# Nanobody variants against a Fic family toxin

The target is the toxin component of a Fic family toxin-antitoxin system.

Target sequence: MLLQIDLSWLLDIAQQEIPGDPEIADWGALEAARARHAFRVMDIPVYEHPHHRAAALLEQFVRVPALEHSNELYGVVVAAAYLHACGRQVSITSEEAIDLVERVAEGRIDVRQVAAVLKEWTR

Starting nanobody: QWQLVESGGGLVQAGGSLRLSCTASGFIVSENPMGWYRQTAGNEREWVAFINRNGSTYYADSVKGRFTISRDNAKNTVYLQMNSLKPEDTAVYYCAAYLRSLKILSWGQGTPVTVSS

A model of the two together, with the target as the first chain:
Amino acid sequence: MLLQIDLSWLLDIAQQEIPGDPEIADWGALEAARARHAFRVMDIPVYEHPHHRAAALLEQFVRVPALEHSNELYGVVVAAAYLHACGRQVSITSEEAIDLVERVAEGRIDVRQVAAVLKEWTR
Amino acid sequence: QWQLVESGGGLVQAGGSLRLSCTASGFIVSENPMGWYRQTAGNEREWVAFINRNGSTYYADSVKGRFTISRDNAKNTVYLQMNSLKPEDTAVYYCAAYLRSLKILSWGQGTPVTVSS
């Protein structure tokens, strides 16, 4: 069974991990991310793999900002925290994270491709 | 100890208005994001509105233009003004607070609202 996250978890990560303690600029974006990562069609999960769920979370926050600032960092941190909570060890460099985020923001990479990149980062 | 106490729910006819109140004790409402959720039987809780520490407000699409969230810091109270009520607004309404110091999202016990046609 895949781990499902809640709003409290997302808020805690923002408070703990994002420098500057930004306010929430779009509460709807937070709820959408929570709903999307666990989204189901005809009672079947759209994102069945931990890396796909992490990718959905990352893409959501990069493309639809939830915080006043640092949403790209937030997307990466949330994705890594999700994989860690699923028992995966995540190792990334700043350069790798920046490159992935840029590709997501520019629409050059889809969720399946993001998941593949995240899988390469987990050991 | 902290506590959230909702009031103001009841029975109202479609097109009517209600004002819900949520009084907090044990923490300061202006220092924490505060909001409202609602729930109908057999469904997950649905967010309705939030007010940030800086006073900015946010609404679910289903209530935009009809509901207004506000707060009175002197009374340590958050309000939900619900206008142009529809039968679809029938639910138990819960006050919510993200308690930043404790890192938990907390709810009150809820106040039922019934909108009859």

All structures and binding effects here are computed predictions that only experiments could confirm.

## What does Y98V do to the starting design?

The mutation is predicted to be severely damaging. Tyr98, in the binder's CDR3 loop, rests against target Leu11 and hydrogen bonds to Gln15 and the Asp12 backbone. Valine has neither the reach nor the hydroxyl, which may explain why no reliable complex emerges. The starting design remains the current lead.

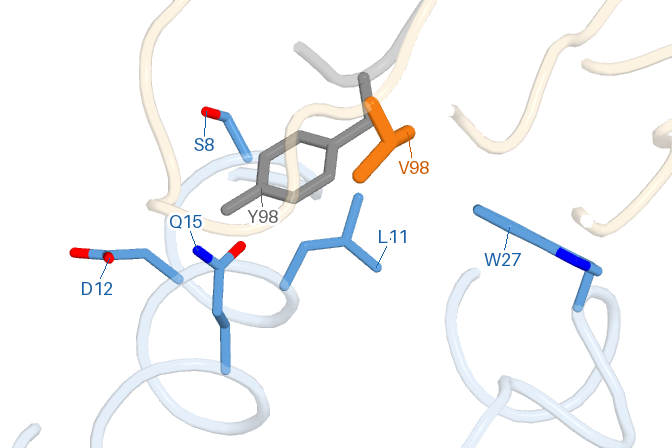
Y98V overlaid on the earlier pose, with the old side chain gray, the new one orange and target residues, including Leu11, Asp12 and Gln15, blue. Dashes in these pictures mark polar contacts in a single prediction; a bond that most other predictions lack is treated as absent in the text.

## Does I104Q make a difference?

It is predicted to be tolerated, with essentially no change. Either side chain at this CDR3 position only grazes target Ser8, so little seems to depend on it. Binder Tyr37 loses its hydrogen bond to target Glu31, and the mutation is not carried forward.

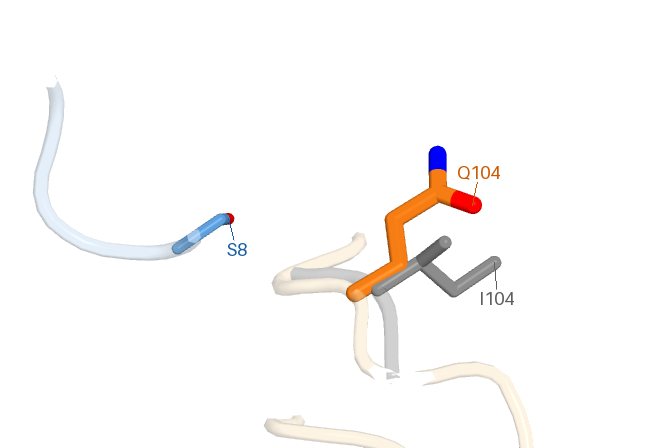
I104Q beside target Ser8.

## How does L105W fare?

The predicted effect is strongly negative. CDR3's Leu105 lies against target Leu7 and Ser8, and its backbone hydrogen bonds to that serine. The candidate finds no convincing placement, perhaps because the bulky indole cannot fit while that bond holds.

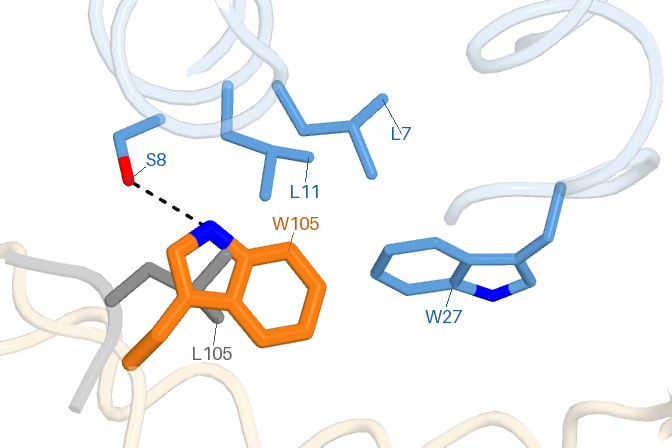
L105W near target Leu7, Ser8, Leu11 and Trp27.

## What comes of R53K?

This swap is predicted to be highly damaging. Arg53, in CDR2, forms salt bridges with target Asp21 and Glu23. Lysine keeps the charge, yet the binding mode becomes uncertain, suggesting that this acidic loop needs arginine's broad guanidinium group.

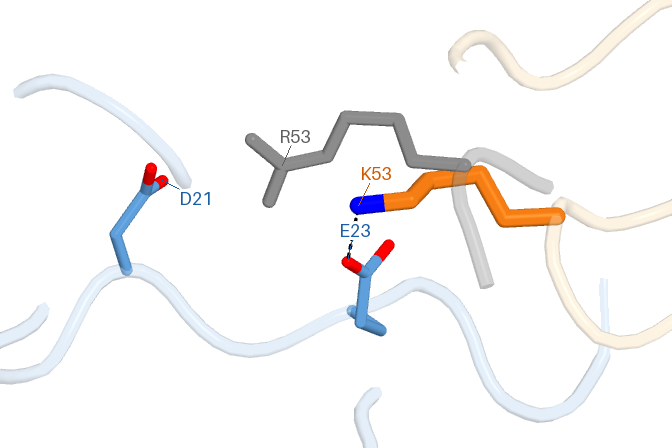
R53K with target Asp21 and Glu23.

## What does F50W change?

F50W is predicted to be advantageous, and the candidate becomes the current lead. Tryptophan keeps this CDR2 position against target Trp27 and adds a hydrogen bond to Glu31, which phenylalanine cannot donate.

The gain may also reflect shifts elsewhere. Binder Tyr98 now meets target Trp27, and binder Arg100 reaches Glu23 and the Asp21 backbone. In exchange, the binder gives up Arg53's salt bridge to Asp21, Tyr58's packing against Ala25 and Tyr98's bond to the Asp12 backbone.

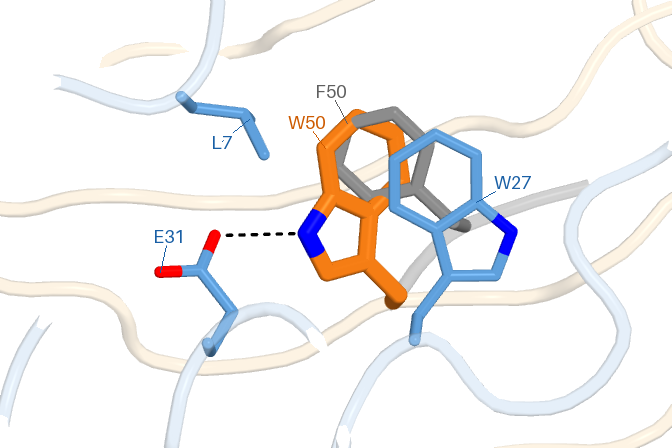
F50W among target Leu7, Trp27 and Glu31.

## How does the current lead respond to Y98T?

The predicted effect is sharply negative. Binder Tyr98 here touches target Leu11 and Trp27 and hydrogen bonds to Gln15. Threonine also has a hydroxyl, but probably holds it too close to the backbone to substitute, and no dependable pose results.

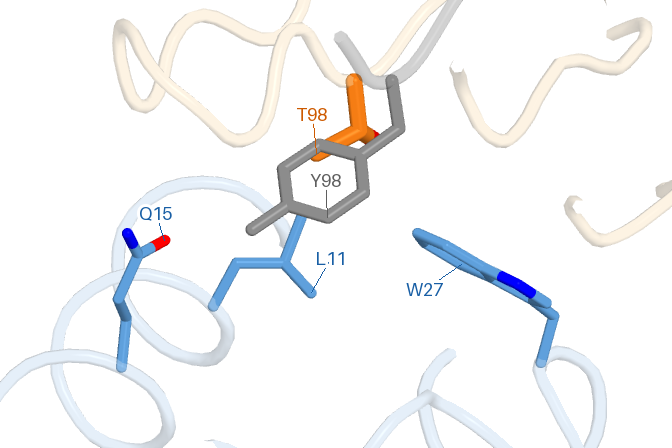
Y98T facing target Leu11, Gln15 and Trp27.

## What happens with R100N?

It is predicted to be very damaging. CDR3's Arg100 pairs with the charge of target Asp21, hydrogen bonds to the Asp21 and Pro22 backbones and leans on Glu23. Short, neutral asparagine leaves the complex poorly defined, plausibly for want of both charge and reach.

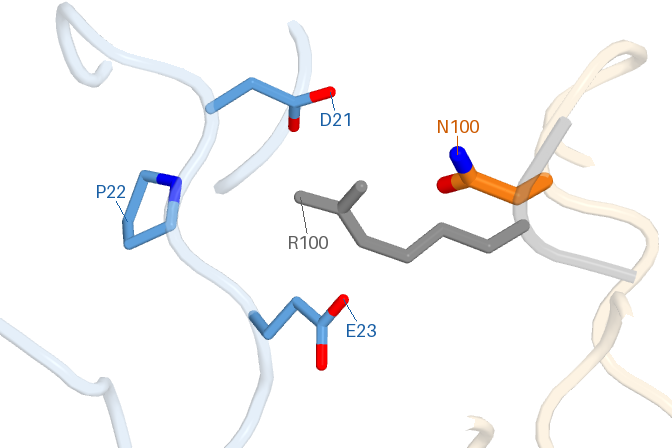
R100N beside target Asp21, Pro22 and Glu23.

## What is the effect of Y58I?

The predicted effect is positive, making F50W+Y58I the current lead. CDR2's Tyr58 hydrogen bonds to the backbone of target Ala25 and lies along Asp26, Trp27 and Gly28. Isoleucine gives up that bond and settles against Ile24, Ala25 and Trp27, a nonpolar patch that may suit a branched hydrocarbon better.

Elsewhere, binder Trp47 gains contact with target Trp27, binder Asn52 shifts from Trp27 to Glu23, and binder Arg53 bonds to the Asp21 backbone. Binder Tyr98 lets go of target Gln15 and Trp27.

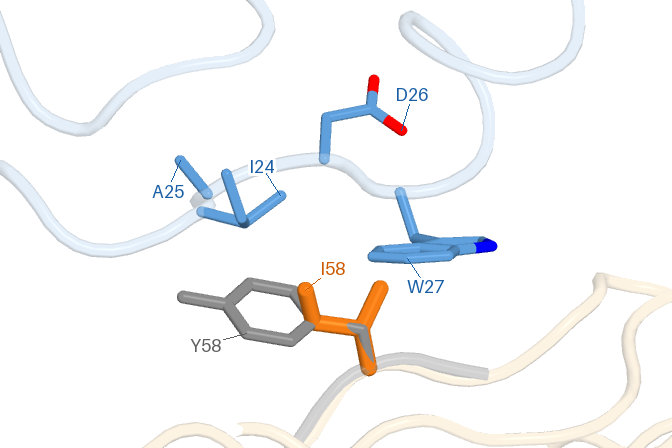
Y58I with target Ile24, Ala25, Asp26 and Trp27, the old binder overlaid on the new pose.

## How does Y98R compare?

Y98R is predicted to be severely damaging. In the current lead, Tyr98 sits against target Ser8 and Leu11 and bonds to the Asp12 backbone. Arginine is long enough, but a flexible, charged chain is probably a poor substitute for a ring beside leucine, and the candidate cannot be placed reliably.

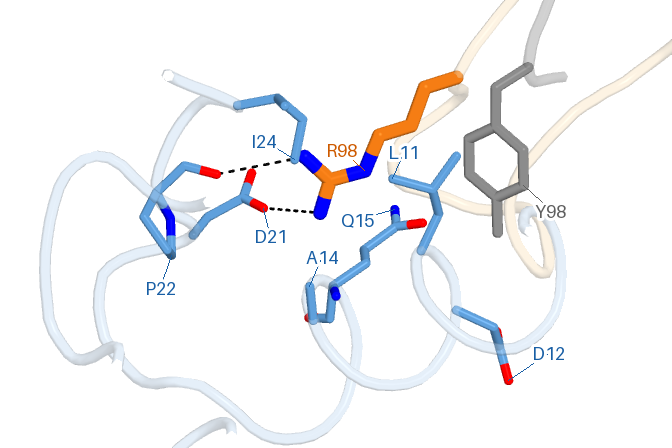
Y98R amid target residues including Leu11, Asp12, Gln15 and Asp21.

## What follows from N52K?

The predicted effect is strongly negative. Asn52, in CDR2, tucks against target Glu23 and hydrogen bonds to the Ile24 backbone. Despite the acidic surroundings, lysine yields no credible complex, possibly because it is too long to make that close backbone bond.

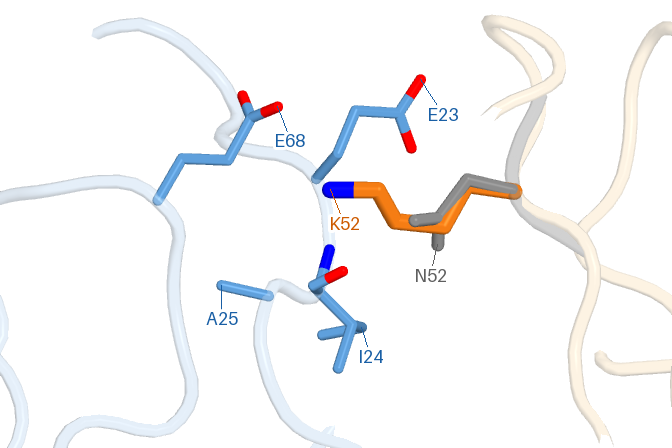
N52K overlaid on the earlier pose, near target Glu23, Ile24, Ala25 and Glu68.

## And what about N54H?

This mutation is predicted to be highly damaging. CDR2's Asn54 touches target Glu23 and hydrogen bonds to it through its own backbone. Histidine could in principle keep that bond, but the pose becomes uncertain, so its ring may disturb the loop's shape or fit.

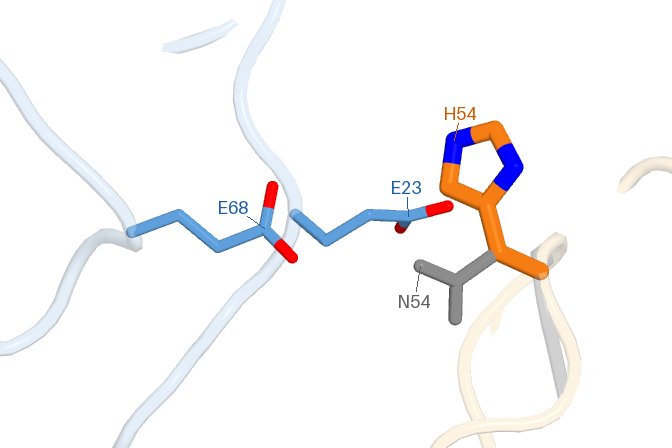
N54H overlaid on the earlier pose, with target Glu23 and Glu68.

## What does R53K do alongside F50W+Y58I?

Again the predicted effect is strongly negative. Binder Arg53 bridges to target Asp21 and Glu23 and bonds to the Asp21 backbone, whereas lysine only brushes these residues. Binder Trp47 also loses contact with target Glu31, and binder Tyr98 with Ser8. Charge alone appears insufficient in either background.

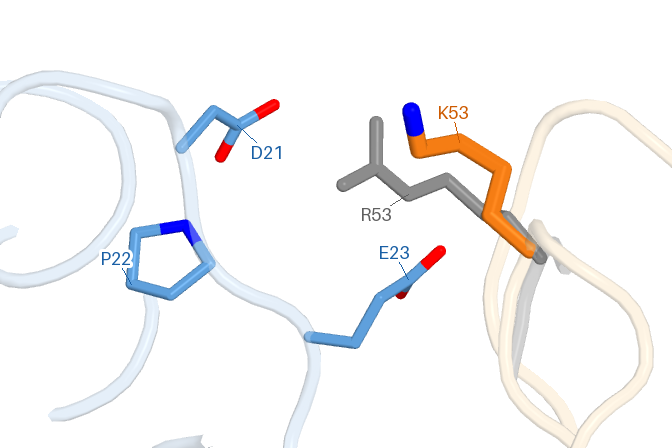
R53K near target Asp21, Pro22 and Glu23.

## How does Y98E turn out?

It is predicted to be very damaging. Glutamate removes the binder's ring from target Ser8 and Leu11 and would bring a negative charge near Asp12. Lost packing and repulsion could both account for the lack of a clear binding mode.

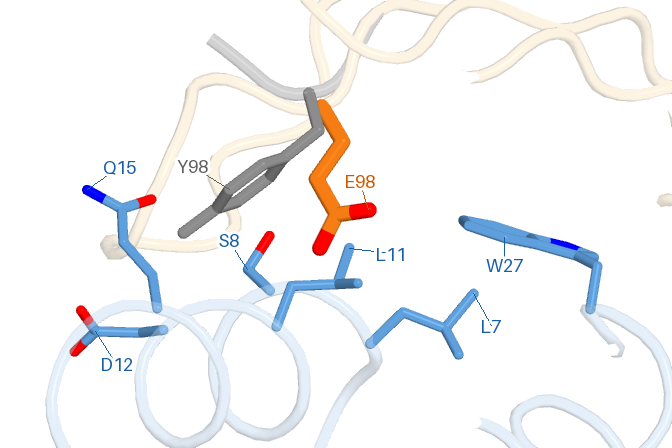
Y98E overlaid on the earlier pose, with target residues including Ser8, Leu11 and Asp12.

## What does Y98L bring?

The predicted effect is heavily negative, and no trustworthy pose appears. Leucine could offer target Leu11 a nonpolar partner, but it is not flat and cannot reproduce tyrosine's bond to the Asp12 backbone. Hydrophobicity by itself seems inadequate.

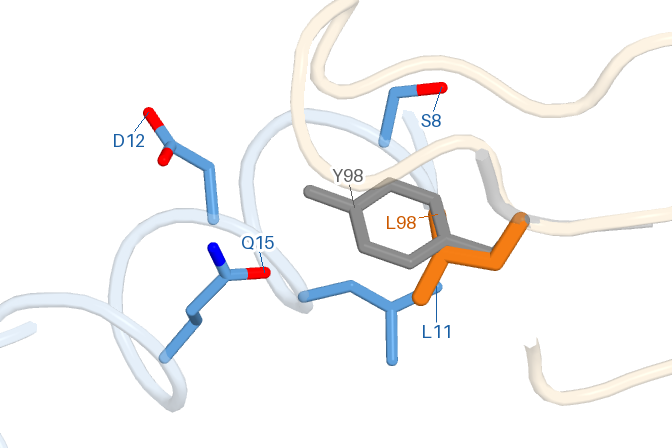
Y98L overlaid on the earlier pose, beside target Ser8, Leu11, Asp12 and Gln15.

## Where does Y98H rank?

It is predicted to be damaging, falling far below the current lead. Histidine still meets target Leu11 but loses Ser8 and the bond to the Asp12 backbone, suggesting that the smaller ring cannot span the site. Binder Lys103 also loses its salt bridge to target Asp12, and binder Trp47 its contact with Glu31.

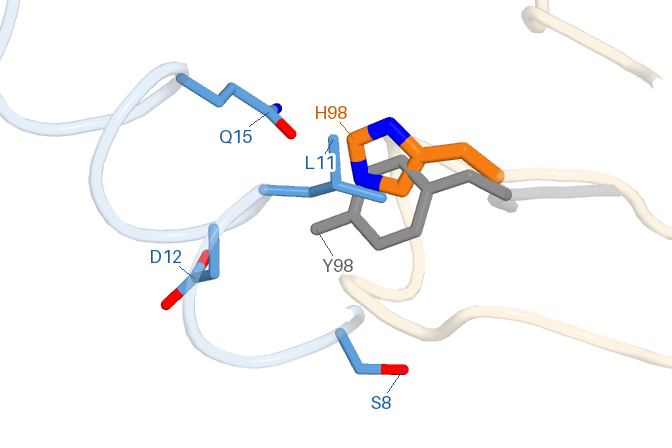
Y98H with target Ser8, Leu11, Asp12 and Gln15.

## What results from L105D?

The predicted effect is sharply negative. Binder Leu105 rests on target Leu7 while its backbone bonds to Ser8. Aspartate would put a charge against that greasy neighbor and gives no reliable complex. Together with L105W, this suggests that both size and nonpolar character matter.

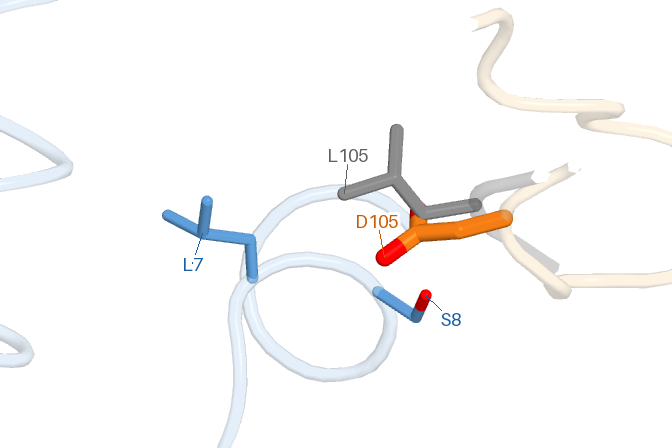
L105D overlaid on the earlier pose, near target Leu7 and Ser8.

## How does K103Y affect the design?

It is predicted to be severely damaging. CDR3's Lys103 lies against target Asp12 and forms a salt bridge with it. Tyrosine adds bulk and removes the charge, either of which might explain why the candidate has no well-defined placement.

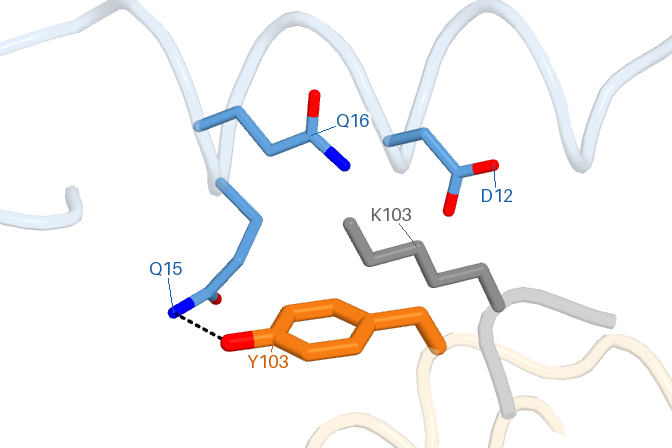
K103Y beside target Asp12, Gln15 and Gln16.

## Does N32T matter?

The predicted effect is negative, though less drastic. Neither residue at this CDR1 position holds a lasting contact with the target. Binder Tyr98 slips away from target Ser8, but the contacts do not clearly explain the decline. F50W+Y58I remains the current lead.

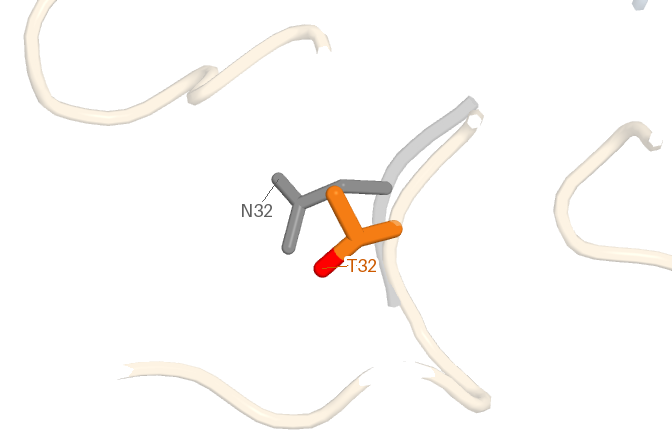
N32T, with no target residue close enough to draw.

## What happens when W50F restores phenylalanine?

The reversal is predicted to be advantageous and is kept. Both rings lie against target Trp27, and by this stage binder Trp50 no longer hydrogen bonds to Glu31. The contacts do not show why phenylalanine comes out ahead, but the preference depends on context: tryptophan is favored with binder Tyr58, and phenylalanine with Ile58.

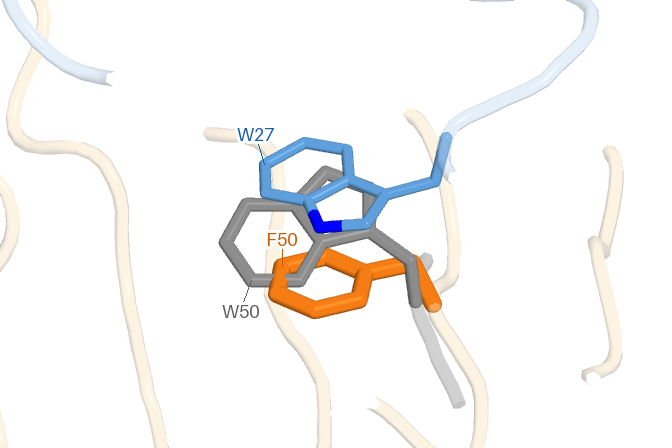
W50F against target Trp27.

## Y58I and what this target wants

The best design overall differs from the start only by Y58I. It is predicted to be far better than the start, with moderate confidence in its modelled interface.

Final nanobody: QWQLVESGGGLVQAGGSLRLSCTASGFIVSENPMGWYRQTAGNEREWVAFINRNGSTIYADSVKGRFTISRDNAKNTVYLQMNSLKPEDTAVYYCAAYLRSLKILSWGQGTPVTVSS

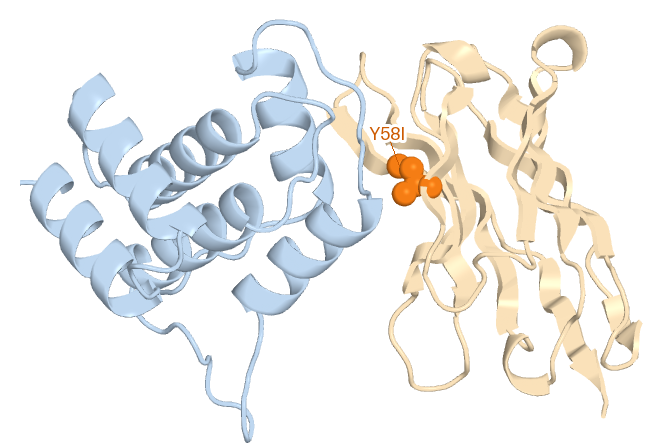
The whole final complex, with the target pale blue, the binder pale orange and the Y58I side chain as orange spheres.

Around target Trp27 and the nearby Ile24 and Ala25, the predictions favor nonpolar packing from binder Trp47, Phe50 and Ile58, with positions 50 and 58 best judged together. The framework adds polar support in the final model: Tyr37 hydrogen bonds to target Trp27 and Glu31, and binder Glu44 pairs with target Arg34.

At the target's acidic loop, Asp21 to Glu23, they favor arginine at binder positions 53 and 100 and compact asparagines at 52 and 54. Along the target helix from Leu7 to Gln15, they favor the binder's Tyr98 with its ring and hydroxyl, a positive Lys103 and a medium-sized, nonpolar Leu105.

The predictions argue against lysine at 53, larger residues at 52 and 54, removing the charge at 100 or 103, a bulky or acidic residue at 105, threonine at 32 and every replacement tried for Tyr98. Binder position 104, at the edge of the interface, tolerates glutamine.